The target is a cyclophilin-like domain-containing protein from Eubacteriales.

Target sequence, possibly one domain of the protein: MADNQIRVTVGSSSFIVNLEDNETAKALREMLADEDLTISASNYGGFEKVCQLGKTLPRNDNQITTEAGDVMLYSGNQIVFFYGANSWSYTKIGKVEASSIEELENVLSGSETEVILSLK

Starting minibinder sequence: SEELLEALKKIFEVLFEKVGDPKMAKYRLLKLFKRMRAKGVISEEEYRELRAFVEAHQQELAEYVEEKQEAVEEAEEEEEEEQ

All structures and binding effects described here are computed predictions, not measurements.

The first mutant combines the binder edits K23H and Q58Y, and predicted affinity falls sharply from that of the starting design. In the binder's second helix, K23 forms a salt bridge with target E48, hydrogen-bonds to target Y90 and lies against the target's Y74, W88 and Y90. In the third helix, Q58 bonds to the backbone of target S87 and touches target W88. The mutant cannot be placed reliably on the target, and the effects of its two edits cannot be separated.

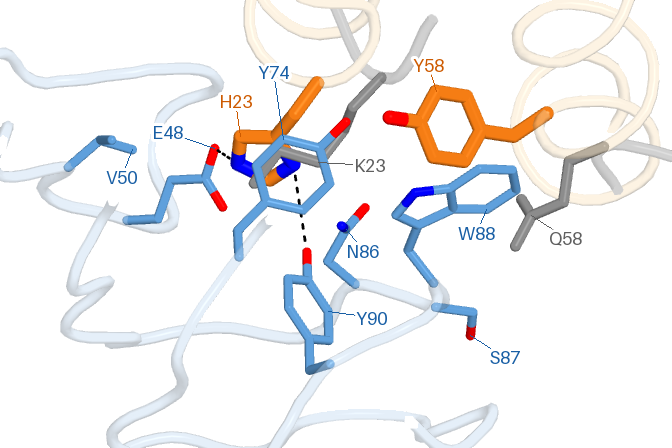
Binder edits K23H and Q58Y near target E48, Y74, S87, W88 and Y90, with old side chains gray, new ones orange and target residues blue. Dashes in these pictures mark polar contacts in a single prediction; the description keeps to bonds found in a majority of the models.

Pairing P22Q with K23R is predicted to diminish binding. Binder P22, early in the second helix, originally rests on target W88, whereas the mutant has no dependable bound arrangement. Arginine preserves the positive charge at position 23, so the cost may lie in its different shape, in the loss of the compact proline, or in both.

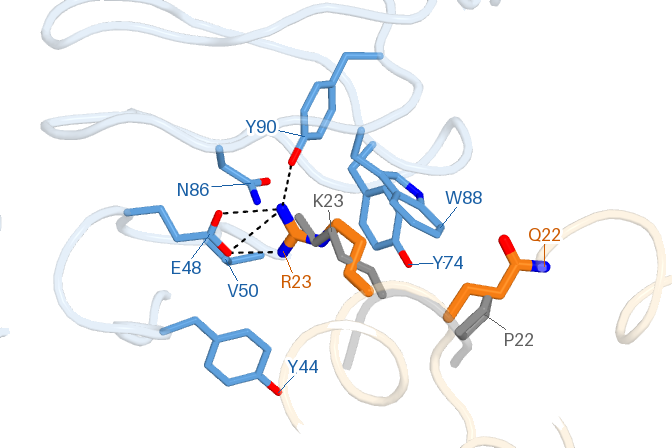
Binder edits P22Q and K23R with target E48, Y74, W88 and Y90.

With A62L, in the binder's third helix, predicted affinity is lower. The alanine sits against target W88, and a branched leucine may be too large for that space, although the mutant's position is too uncertain to show a clash.

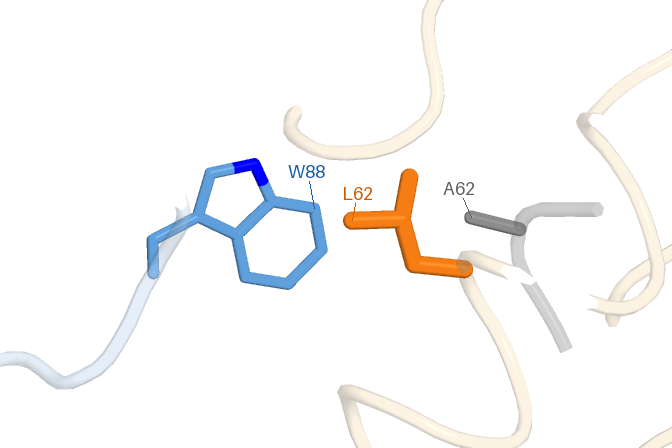
Binder edit A62L beside target W88.

D21M and K26R together make predicted affinity fall steeply. Binder D21, in the loop before the second helix, touches and hydrogen-bonds to target Y74, while binder K26 lies along target W88. Methionine is a poor hydrogen-bond partner and arginine has a broader tip than lysine, but no convincing complex emerges to show which difference matters.

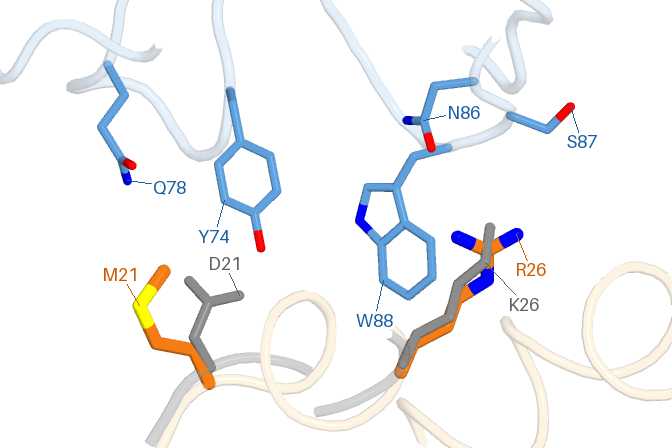
Binder edits D21M and K26R, overlaid on the earlier pose, with target Y74, N86, S87 and W88.

The mutant carrying V19T and K23R has lower predicted affinity and no well-defined placement. Binder V19, in the first helix, makes no lasting contact with the target. Suspicion therefore falls on arginine, which may fit among the target's aromatic rings less well than lysine, though threonine could also disturb the binder's own helix.

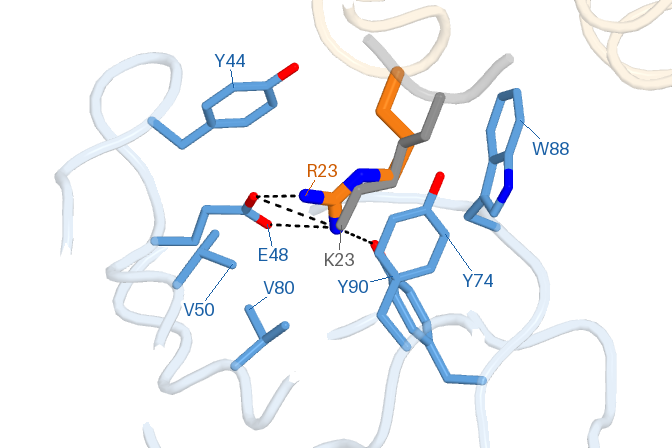
Binder edit K23R among target E48, Y74, W88 and Y90.

On its own, Q58Y is predicted to diminish binding greatly. The binder's glutamine reaches the backbone of target S87 while lying against target W88, and a rigid ring probably cannot do both; how the mutant would sit is unresolved. This edit is enough to produce a large loss, so the earlier double mutant says little about K23H.

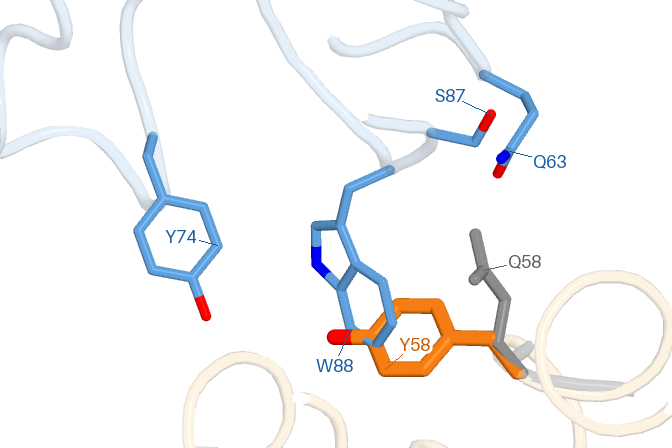
Binder edit Q58Y, overlaid on the earlier pose, with target Q63, S87 and W88.

E60V leaves predicted affinity essentially unchanged. Neither glutamate nor valine at this position in the binder's third helix keeps contact with the target, which may be why removing the charge matters so little. The starting design remains the current lead.

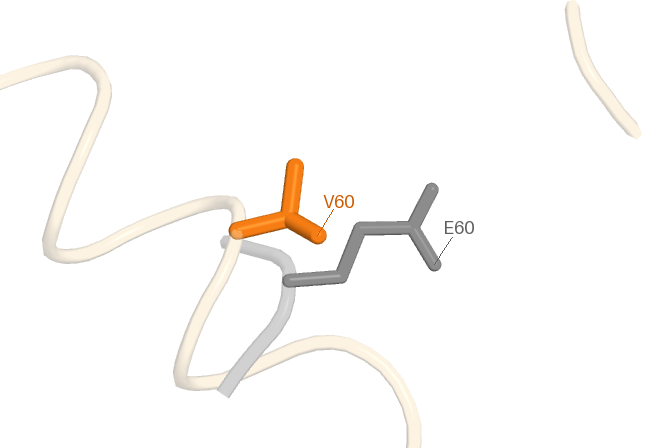
Binder edit E60V, with no target residue near enough to be drawn.

When M24Y and E70A are made together, predicted affinity rises. Binder M24, in the second helix, touches only target Y44. The tyrosine keeps that contact, extends to target Y74 and hydrogen-bonds to target Q78, and binder Y27 also settles against target N86. A ring tipped with a hydroxyl seems well suited to this aromatic patch with a polar edge. Binder position 70 makes no persistent target contact before or after, so M24Y is the likelier cause, though it is not tested alone. Both edits are carried forward in the current lead.

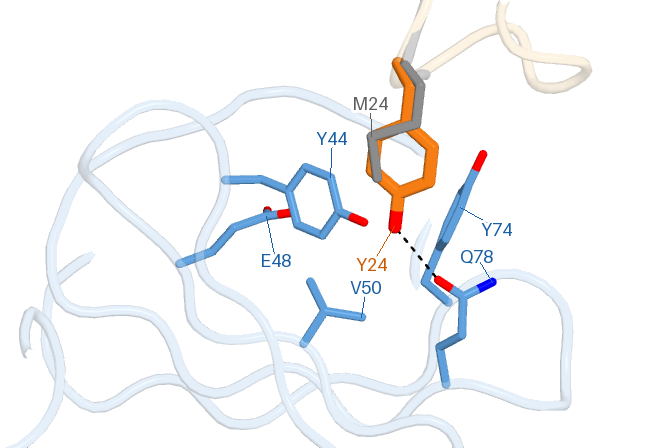
Binder edit M24Y with target Y44, Y74 and Q78.

Y24E replaces the new tyrosine, and predicted affinity is much lower than that of the current lead. The edit removes the ring that meets target Y44 and Y74 and the hydroxyl that bonds to target Q78, leaving no trustworthy bound structure. Glutamate offers less nonpolar surface than either tyrosine or methionine, and its charge may be repelled by nearby target E48.

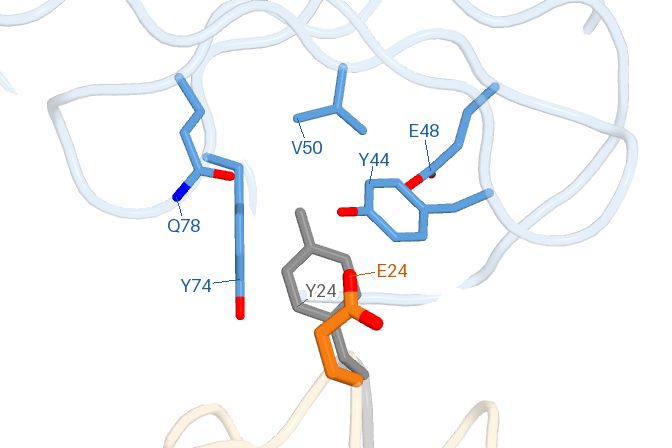
Binder edit Y24E with target Y44, E48, Y74 and Q78.

Trimming the binder's lysine with K23A is predicted to diminish binding severely. A methyl group can neither pair with target E48 nor span the space among target Y74, W88 and Y90. The mutant has no reliable placement, and because charge and bulk disappear together, either could explain the loss.

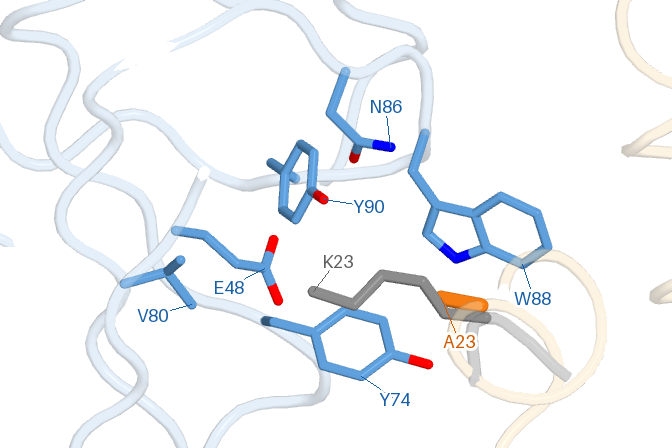
Binder edit K23A, overlaid on the earlier pose, with target E48, Y74, W88 and Y90.

With K23P at the same position, predicted affinity again falls sharply. The binding geometry is uncertain, but proline, like alanine, lacks the reach to replace the lysine's salt bridge and aromatic contacts. It also constrains the backbone, although the alanine result suggests that losing the long side chain is explanation enough.

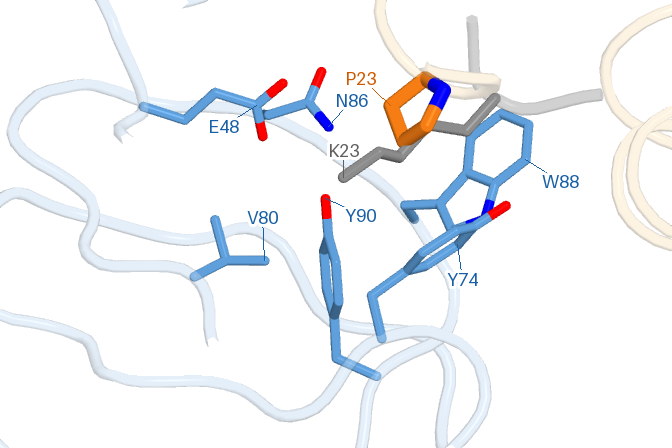
Binder edit K23P with target E48, Y74, W88 and Y90.

A52S together with the reversion A70E gives about the same predicted affinity. Both sites lie in the binder's third helix, and neither engages the target steadily in either form. That glutamate can return to position 70 at no evident cost supports M24Y as the source of the earlier gain. The current lead is kept, with A52 and A70.

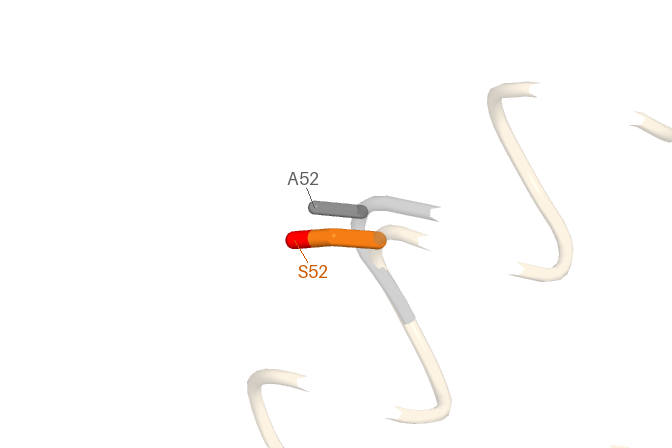
Binder edit A52S, with no target residue within drawing range.

The double edit Y24H and Y27H lowers predicted affinity. In the current lead, binder Y27 projects from the second helix onto target Y44, F47, E48 and N86, hydrogen-bonding to the last two. H27 keeps only Y44 and F47, with a hydrogen bond to Y44. Binder H24 touches target Y44 and E48 and bonds to both, to Y44 through a backbone hydrogen bond, but gives up target Y74 and Q78. The bonds from binder K23 to target Y90 and from binder Q58 to the target S87 backbone also vanish. The smaller rings thus find new partners, apparently at the expense of the wider fit.

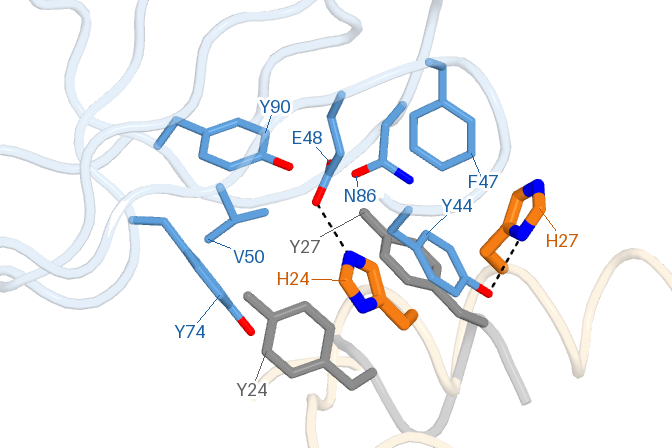
Binder edits Y24H and Y27H with target Y44, F47, E48, Y74 and N86.

K23Y is predicted to boost binding greatly. The salt bridge to target E48 is gone, but the tyrosine hydrogen-bonds to target E48 and Y90 and nestles against both, as well as against target Y74 and W88. Elsewhere, binder K26 gains a hydrogen bond to target N86, binder K34 gains one to the backbone of target G45, and binder L30 meets target F47. Binder Y27 no longer presses on target N86, nor binder A62 on target W88.

Positive charge is evidently dispensable at binder position 23. Taken with the alanine and proline results, this suggests that the site favors a side chain that fills the aromatic hollow and delivers a polar tip to target E48 and Y90, which a flat phenol ring may do better than a flexible lysine. K23Y joins the current lead.

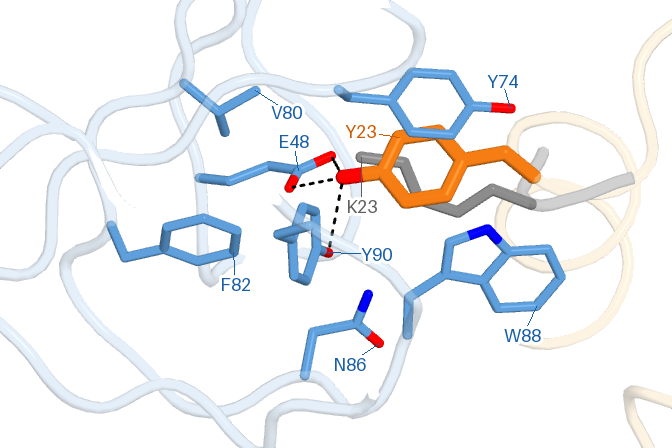
Binder edit K23Y among target E48, Y74, F82, W88 and Y90.

For the mutant with Y24E and Y27E, predicted affinity is far lower. In the current lead, binder Y24 contacts target Y44 and Q78, and binder Y27 covers target Y44, F47 and E48. The mutant yields no credible complex, plausibly because two carboxylates now face a largely aromatic surface that already carries an acid. Y24E was damaging alone, so the share owed to Y27E is unknown.

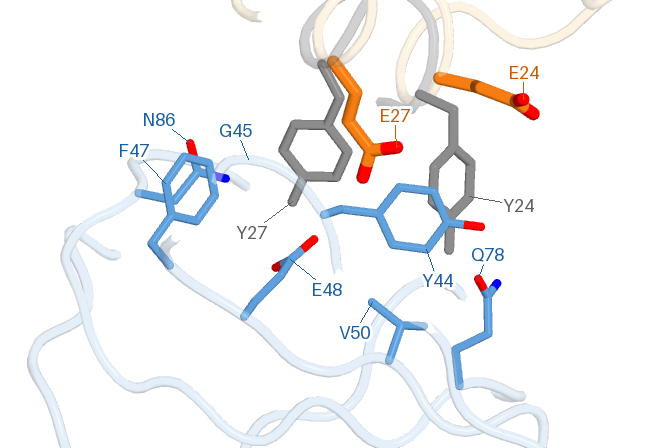
Binder edits Y24E and Y27E, overlaid on the earlier pose, with target Y44, F47, E48 and Q78.

With Y27I, predicted affinity rises. Isoleucine retains the nonpolar contacts with target Y44 and F47 but gives up the tyrosine's contact with target E48 and its hydrogen bonds to target E48 and N86. Binder L30 and R51 also lose touch with target F47. These losses do not themselves explain a gain. One possibility is that a compact hydrophobic side chain suffices here once binder Y23 bonds to target E48 and binder K26 to target N86. The current lead now includes Y27I.

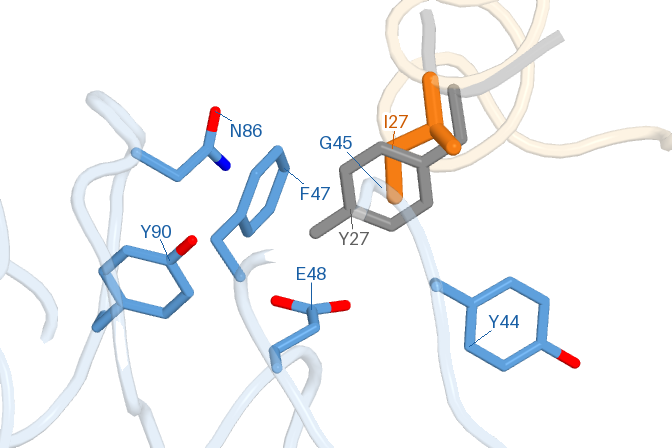
Binder edit Y27I with target Y44, F47, E48 and N86.

K26Y is predicted to diminish binding. The binder's lysine lays its chain along target W88 and hydrogen-bonds to target N86 and the backbone of target S87, whereas tyrosine keeps only the W88 contact. New bonds from binder E55 to target S87 and from binder Q58 to target Q63 apparently do not compensate. A flexible donor seems to suit this polar edge better than a ring does.

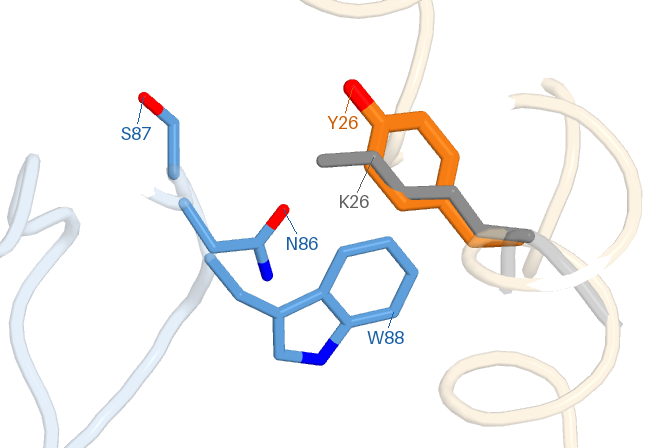
Binder edit K26Y with target N86, S87 and W88.

Combining D21F with K34S makes predicted affinity fall by a wide margin. Phenylalanine only grazes target Y74 and cannot form the hydrogen bond that binder D21 makes with it. Serine, much shorter than lysine, loses the bond from the second helix to the backbone of target G45. Each edit removes a polar link, and their contributions cannot be told apart.

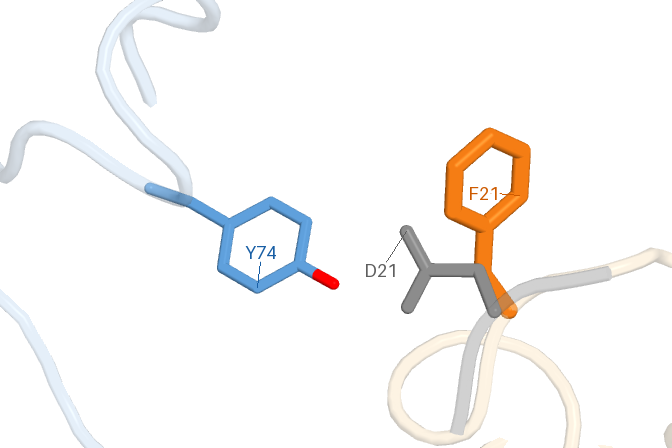
Binder edit D21F beside target Y74.

The best design overall carries K23Y, M24Y, Y27I and E70A. Its predicted affinity is far higher than that of the starting design, and its interface is modelled with confidence.

Final sequence: SEELLEALKKIFEVLFEKVGDPYYAKIRLLKLFKRMRAKGVISEEEYRELRAFVEAHQQELAEYVEEKQAAVEEAEEEEEEEQ

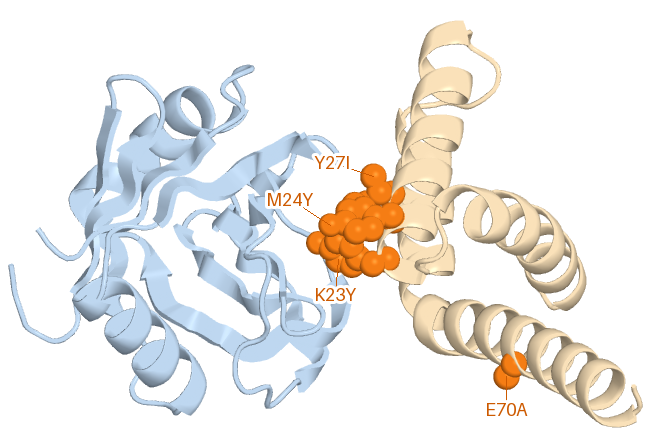
The whole final complex, with the target pale blue, the binder pale orange and the side chains that differ from the start shown as orange spheres.

The predictions favor a binder whose second helix covers the target's aromatic residues and hydrogen-bonds to the polar groups around them. Binder position 23 is central and does best with tyrosine, which lies among target Y74, W88 and Y90 and bonds to target E48 and Y90. Binder position 24 also favors tyrosine, linking target Y44 and Q78, while position 27, at least alongside Y23, prefers hydrophobic isoleucine against target Y44 and F47.

Around this core, the predictions favor keeping polar side chains: binder K26 for target N86 and S87, and binder Q58 for the target S87 backbone. The same may hold for binder D21 at target Y74 and binder K34 at target G45, although these, like binder P22 on target W88, are changed only in paired edits. The changes to avoid in the binder are short side chains at 23, glutamate at 24, tyrosine at 26 or 58, and the added bulk of leucine at 62. Edits at binder positions 52, 60 and 70, which lack steady contact with the target, appear to make little difference to predicted binding.